User: The target is a DUF1871 domain-containing protein from Planococcaceae.

Target sequence: MGINEMNLRAGKVMEEWDPFSIGGDKYSEQITGVLAQLQLLNDPSSLAKNIQSIYQIAYGVWIPLEKCVAVSYKLLALKFEAKSII

Starting nanobody, numbered sequentially along the chain: QVQLQESGGGLVQAGGSLKLSCTASGLTLSRSGTGWFRQIARKKREFVASIIGRPGITNYLDSVKGRFIISRDDAKNTLYLQMNSLKPEDTAVYYCAAQAGAGGLTDEEEYDYWGQGTQVTVSS

Predicted structure:
């Protein structure tokens, strides 16, 4: 799986996550930030804390960290799948 | 200790209006997911409207969209539901609810704090 396909699939994961049940199209700016962090981070805990912060900055609320960790594992699985293909 | 207190319910003719209030203590509503649910007799509690964060993103049950308006006064830490064009099927006990940690707004299981409820009765 190439880097462009990984980004498309990761974006879809984040749209489907929809943590507030308001529709995935409401988060496009936050999703862009999450995908940028996914490029830089390989640790689920670090990625989860960044996701929590991105949504807190945008919405002023705190998503429980365990929900952020759960989605971080899904994103890293896609990233590691992409790295395995040369 | 978090407390939510509803007021403003009562008896109203079909086509009329009511405004519900929910005052919160021990929790800052602007930093929470908050909303209104209603329980029609012998049915499960159903989602009515929600507002989350600042400046406040709103969501509504389809059958109340365009008739009900959720709003929040951050200085008074008070949630409102303006109910217009009321119908007999809107008759229910209305509950104010708030989340401790932000989550899905339409799911009653995501709400940790609940008011006592206020009766709204719409006569035909």
């Amino acid at each position: 799986m190439g880097i462009n396909e990984m980004n498309l699939r990761a974006g879809k994961v984040m749209e489907e996550w929809d943590p507030f049940s308001i529709g995935g199209d409401k988060y496009s700016e936050q999703i862009t930030g999450v995908l940028a962090q996914l490029q830089l981070l390989n640790d689920p805990s670090s990625l989860a804390k960044n996701i929590q912060s991105i949504y807190q900055i945008a919405y002023g609320v705190w998503i429980p960290l365990e929900k952020c960790v759960a989605v971080s594992y899904k994103l890293l699985a896609l990233k590691f799948e992409a790295k395995s293909i040369i | 200790q978090v407390q939510l207190q509803e007021s403003g319910g009562g008896l109203v003719q079909a086509g009329g209006s009511l405004k519900l209030s929910c005052t919160a203590s021990g929790l800052t509503l602007s930093r929470s997911g908050t909303g209104w649910f209603r329980q029609i007799a012998r049915k499960k509690r159903e989602f009515v409207a929600s507002i989350i964060g600042r400046p406040g993103i709103t969501n509504y049950l389809d059958s109340v969209k365009g008739r009900f308006i959720i709003s929040r006064d951050d200085a008074k830490n008070t949630l409102y539901l303006q109910m217009n064009s009321l119908k007999p099927e809107d008759t229910a006990v209305y509950y104010c609810a708030a989340q401790a940690g932000a989550g899905g707004l339409t799911d009653e299981e995501e709400y940790d704090y609940w008011g006592q409820g206020t009766q709204v009765t719409v006569s035909s």

Model: All structures and binding outcomes here are predictions, with no measured affinities behind them.

User: What does A102S/G103S/L105I do to the nanobody?

Model: It comes out far behind in the prediction. In the parent sequence, CDR3 residue A102 rests against target F20, V61 and I63, and its backbone hydrogen-bonds to that of target W62. Binder L105 meets target F20 through both side chain and backbone, while G103 only grazes the target. The mutant cannot be placed reliably, and no single change can be blamed.

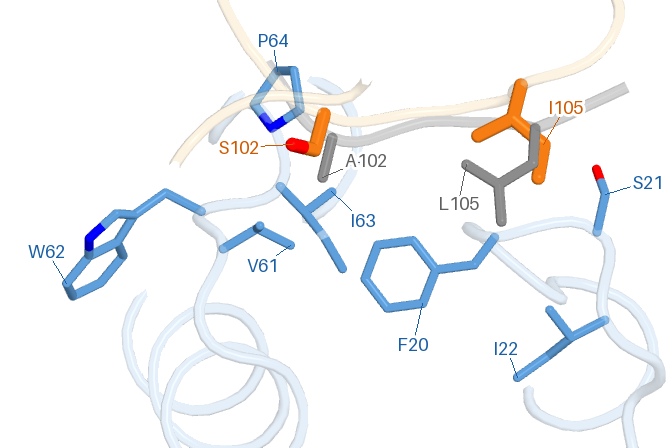
A102S and L105I near target F20, V61 and I63, with old side chains gray, new ones orange and target residues blue. The close-ups each come from a single predicted structure, whose polar contacts are dashed; only those that persist from model to model count as bonds in the text.

User: And G53E/A102K/G103L?

Model: This is computed to be strongly unfavorable. Binder G53, in CDR2, sits at the edge of target Y59 and V61. All three small residues become large ones, and A102K brings charge to a hydrophobic patch. Crowding is plausible, but there is no trustworthy complex to inspect.

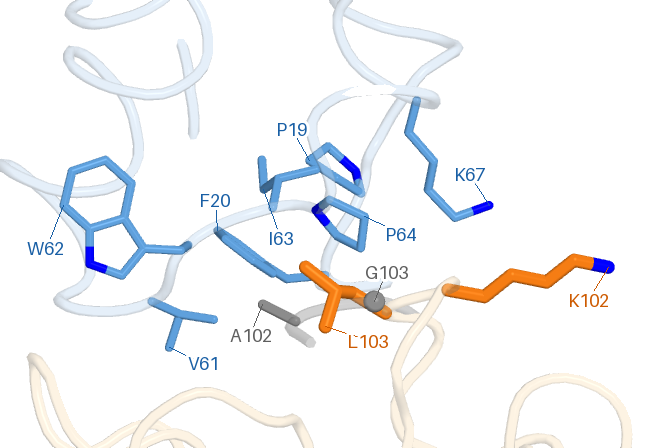
G103L and A102K near target F20, V61 and K67.

User: What about G103D alone?

Model: It is predicted to impair binding severely. The glycine brushes target P19, F20 and K67. Aspartate could in principle pair with that lysine, yet no dependable binding arrangement emerges. The position may lack room for a side chain, or need glycine's backbone flexibility.

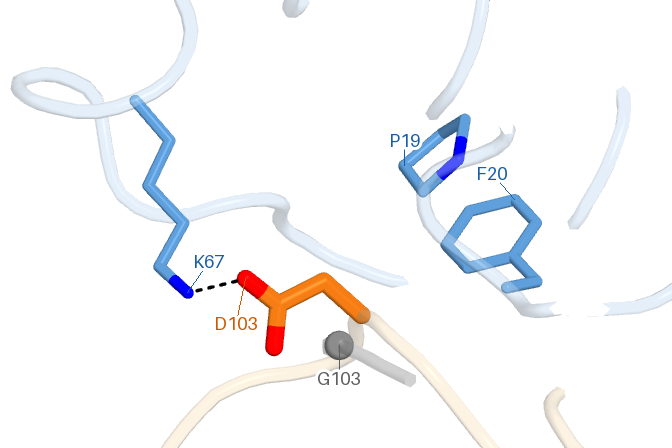
G103D beside target P19, F20 and K67.

User: How does N59L fare?

Model: It comes out ahead in the prediction. Binder N59, in CDR2, hydrogen-bonds to the backbone of target S21. Leucine gives that up and leans against target I22, which binder I57 also contacts. Hydrophobic contact seems worth more here than the polar bond. N59L joins the parent sequence.

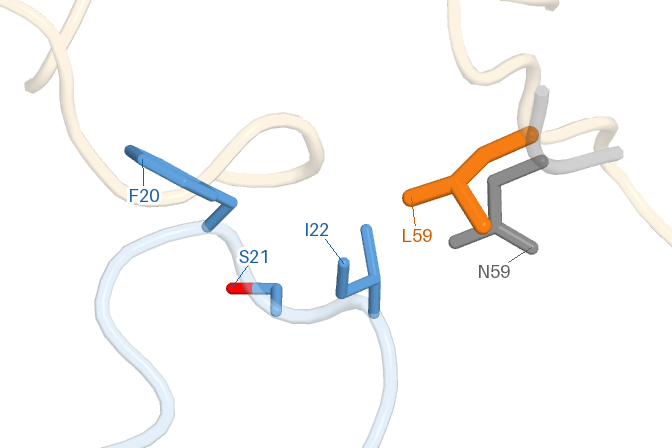
N59L beside target S21 and I22.

User: What happens with R54F/G101Y/L105G?

Model: The combination is computed to be highly unfavorable. In the starting design, binder R54 bonds backbone to backbone with target Y59, and binder G101 skims target W62 and P64. L105G removes a side chain that covers target F20, a likely cost, but the mutant's placement is too uncertain to separate the effects.

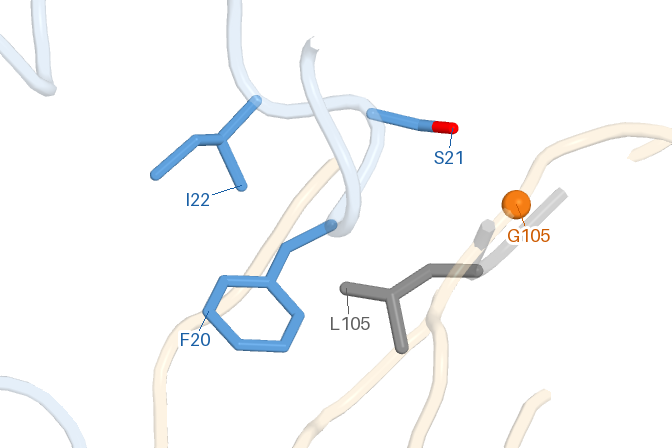
L105G near target F20, S21 and I22.

User: And G104S?

Model: This is predicted to improve binding. Binder G104 makes a backbone hydrogen bond with target P19. Serine keeps it and adds a hydrogen bond to target S21, so its small hydroxyl side chain appears well matched to this loop. G104S is carried forward.

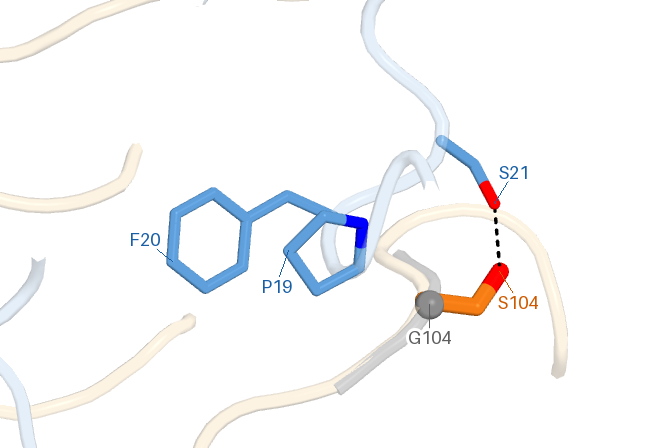
G104S beside target P19, F20 and S21.

User: What does R31T/S32R/I52L do?

Model: It is computed to be favorable, and all three changes enter the parent sequence. In CDR1, position 31 stays in faint contact with target G60 and V61, and position 32 with V61. In CDR2, I52 lies against target F20 and V61, and leucine reaches target Y59 as well. The backbone bond from binder R54 to target Y59, absent just before these changes, returns. Leucine's different branching may fit better, but the gain belongs to the set.

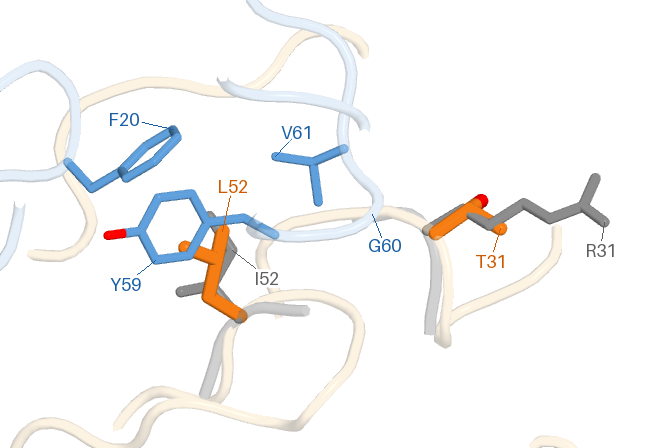
I52L and R31T near target F20, Y59, G60 and V61.

User: How about G103V?

Model: The prediction puts it far behind. Valine turns glycine's glancing contacts into firm ones with target P64 and K67. However, binder A102 loses touch with target I63, and the salt bridge from binder E110 to target K67 disappears. A side chain here seems to displace more valuable interactions.

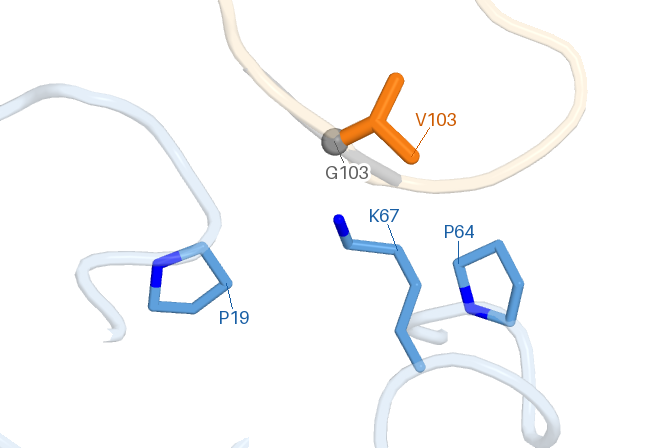
G103V near target P19, P64 and K67.

User: And L52F/G103I/T106I?

Model: These changes are predicted to impair binding heavily, and no credible complex results. Binder L52 already fits against target F20, Y59 and V61, while binder T106 is marginal to target S21. Losing G103 is a likely cause given the single mutants there, though the other changes may contribute.

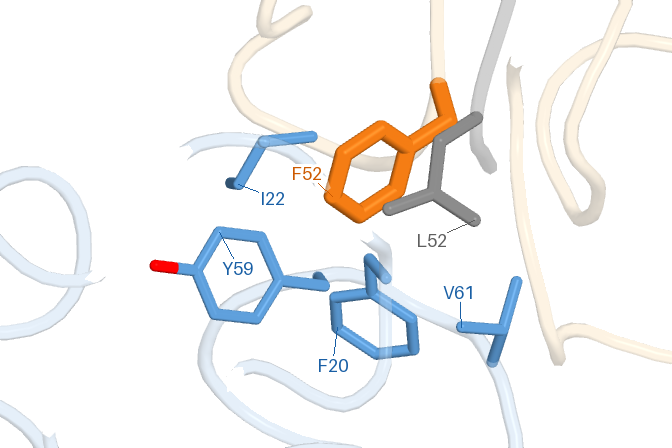
L52F near target F20, Y59 and V61.

User: What about T31S/R54I/S104F?

Model: It falls far behind in the prediction. Binder T31 is peripheral, but R54 bonds to the backbone of target Y59, and S104 to target P19 and S21. Phenylalanine lacks serine's hydroxyl and is much bulkier. With no reliable placement, the cause remains open.

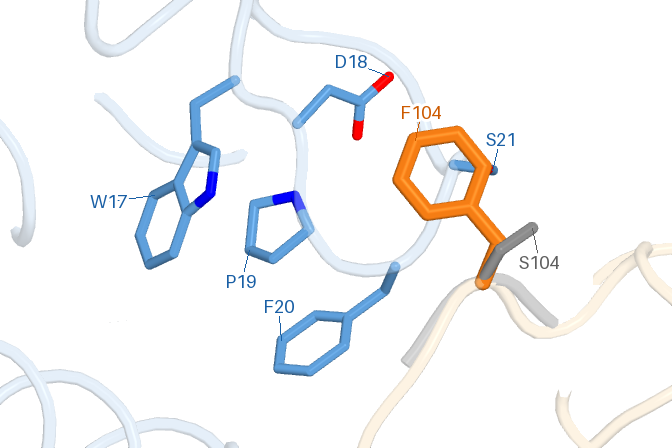
S104F near target P19, F20 and S21, with the mutant overlaid on the earlier design's pose.

User: How does T106N compare?

Model: It is computed to be about neutral. Threonine and asparagine both just skim target S21, so this polar swap in CDR3 leaves the contacts much as they are. The parent sequence keeps T106.

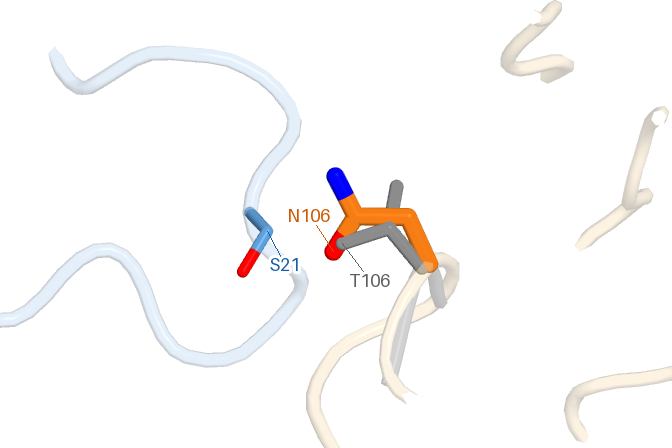
T106N beside target S21.

User: And R32F?

Model: It comes out behind in the prediction. Arginine and phenylalanine each make only faint contact with target V61, so the contacts do not explain the loss. R32 stays.

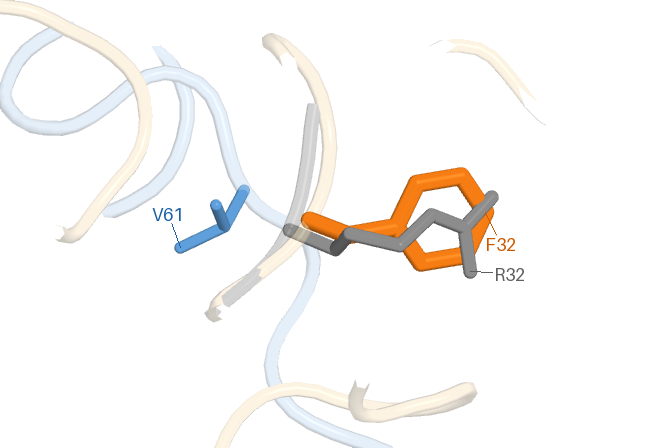
R32F near target V61.

User: What does A102N do?

Model: It is predicted to impair binding sharply. Asparagine still contacts target V61 and hydrogen-bonds to the backbone of target W62, but loses alanine's fit against target F20 and I63. Binder L52 also parts from target Y59. A larger, polar side chain appears ill suited to this hydrophobic spot.

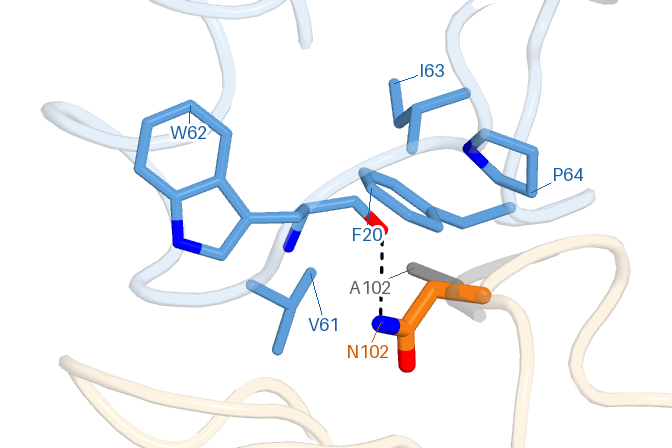
A102N among target F20, V61, W62 and I63.

User: How about G53F?

Model: This change is computed to be unfavorable. Glycine lies just within reach of target Y59 and V61, whereas the ring finds no lasting contact. Binder L59 regains contact with target I22, which is not steady in the parent sequence, but binder R54 loses its backbone bond to target Y59. CDR2 may be shifting to accommodate the ring.

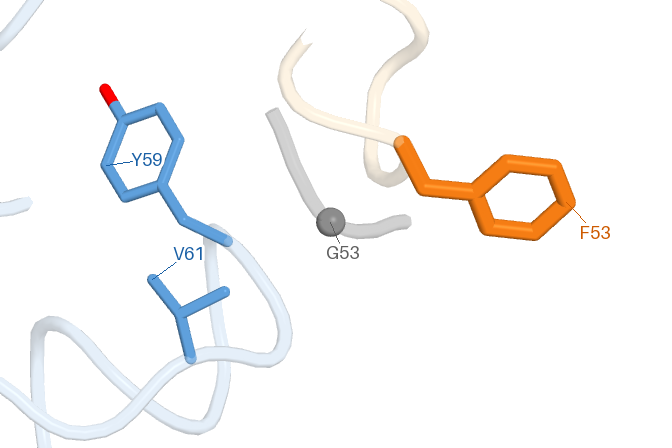
G53F near target Y59 and V61.

User: And S104F by itself?

Model: It comes out far behind in the prediction. The backbone bond to target P19 survives, and the ring presses against target P19, F20 and S21, but the hydrogen bond to S21 is gone. Glycine lacks that bond too and is tolerated, so bulk is probably part of the problem.

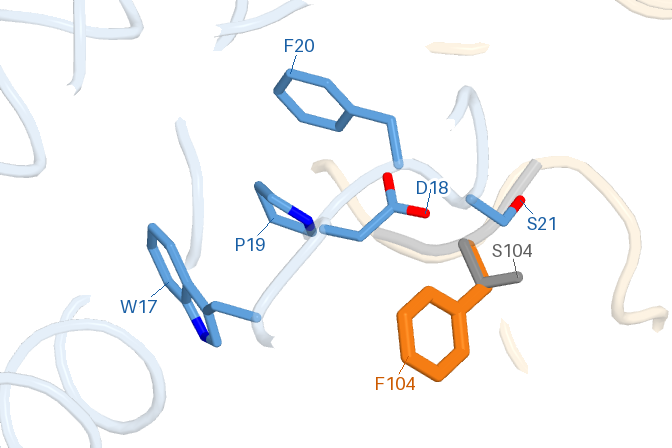
S104F beside target P19, F20 and S21.

User: What happens with L52A/G101E/S104L?

Model: The result is computed to be very unfavorable. L52A shortens the side chain covering target F20, Y59 and V61. G101E adds charge near target W62 and P64, and S104L removes the hydroxyl facing target S21. Any of these could matter, and the complex is too poorly defined to tell.

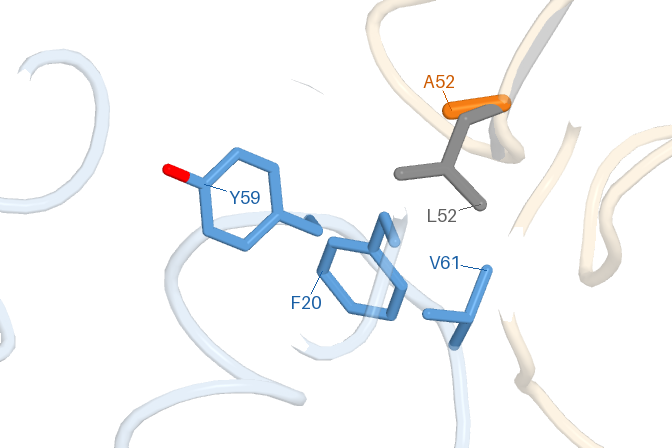
L52A near target F20, Y59 and V61, with the mutant overlaid on the earlier design's pose.

User: What about G103I alone?

Model: It is predicted to impair binding greatly. With isoleucine replacing the glycine beside target P19, F20 and K67, the nanobody has no convincing placement. Charged and hydrophobic replacements both fare badly, which points to space or backbone shape as the constraint.

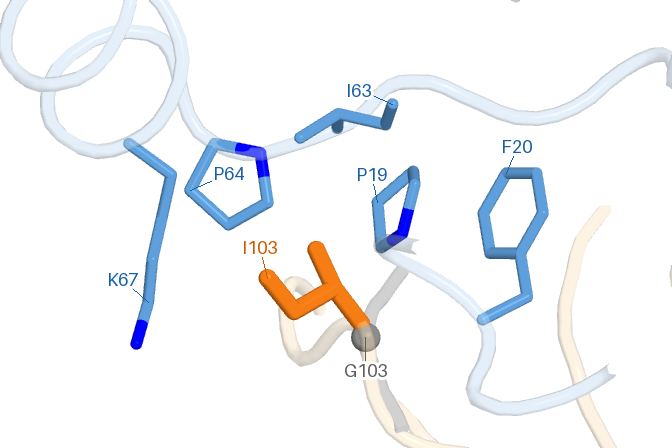
G103I near target P19, F20 and K67.

User: And R54W?

Model: The prediction places it behind the parent sequence. The backbone bond to target Y59 is lost, and tryptophan only brushes target A58, Y59 and G60. Renewed contact between binder L59 and target I22 does not compensate. As with G53F, a large ring may disturb the CDR2 backbone.

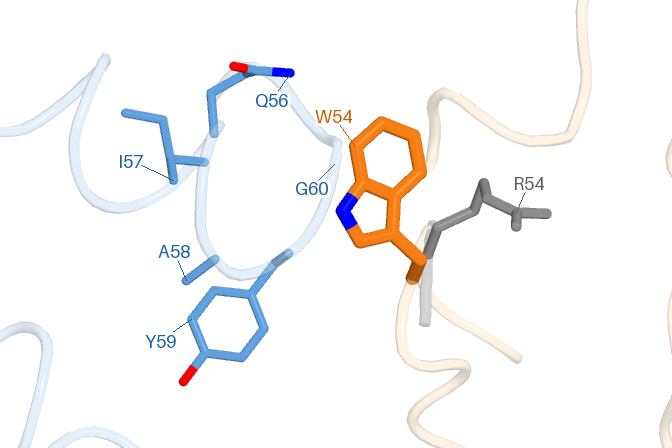
R54W near target A58, Y59 and G60.

User: How does T31N fare?

Model: It comes out level in the prediction. Asparagine, like threonine, stays at the fringe of target G60 and V61, making and breaking nothing notable. T31 is retained.

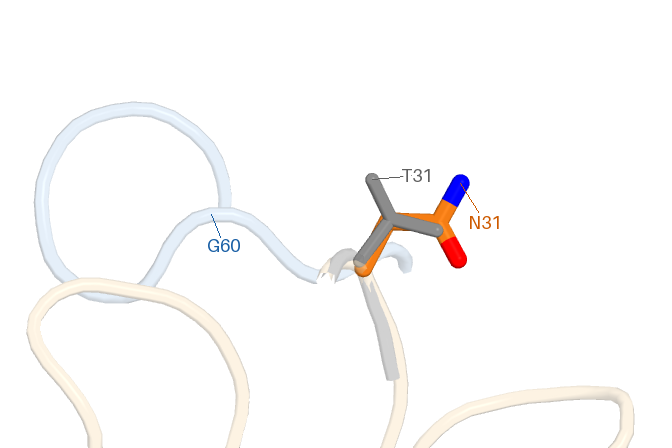
T31N near target G60.

User: Which design is best overall, and what does this target want from a binder?

Model: The best carries R31T/S32R/I52L/N59L/G104S. It comes out far ahead of the starting nanobody in the prediction, with a confidently modelled interface.

Final sequence: QVQLQESGGGLVQAGGSLKLSCTASGLTLSTRGTGWFRQIARKKREFVASILGRPGITLYLDSVKGRFIISRDDAKNTLYLQMNSLKPEDTAVYYCAAQAGAGSLTDEEEYDYWGQGTQVTVSS

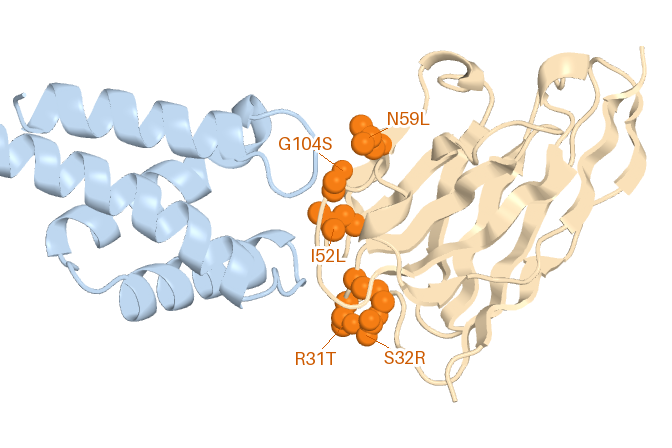
The whole final complex, with the target pale blue, the binder pale orange and side chains that differ from the start as orange spheres.

The predictions favor aliphatic side chains over the hydrophobic surface formed by target F20, I22, Y59, V61 and I63. Binder L52, I57, A102 and L105 supply them, with small alanine preferred to asparagine at 102. Leucine is also favored over asparagine at binder position 59, although its contact with target I22 comes and goes.

Backbone hydrogen bonds hold the loops together, linking binder R54 to target Y59, A102 to W62, S104 to P19 and L105 to F20. Among polar side chains, the favored design has a small hydroxyl at binder 104 for target S21, and an acid at binder 110 for target K67.

The predictions argue for keeping glycine at binder 103 and avoiding aromatic rings at binder 32, 53, 54 and 104, while peripheral positions 31 and 106 accept asparagine. Extra contact is not favored when it costs the existing hydrogen bonds, salt bridge or close hydrophobic fit.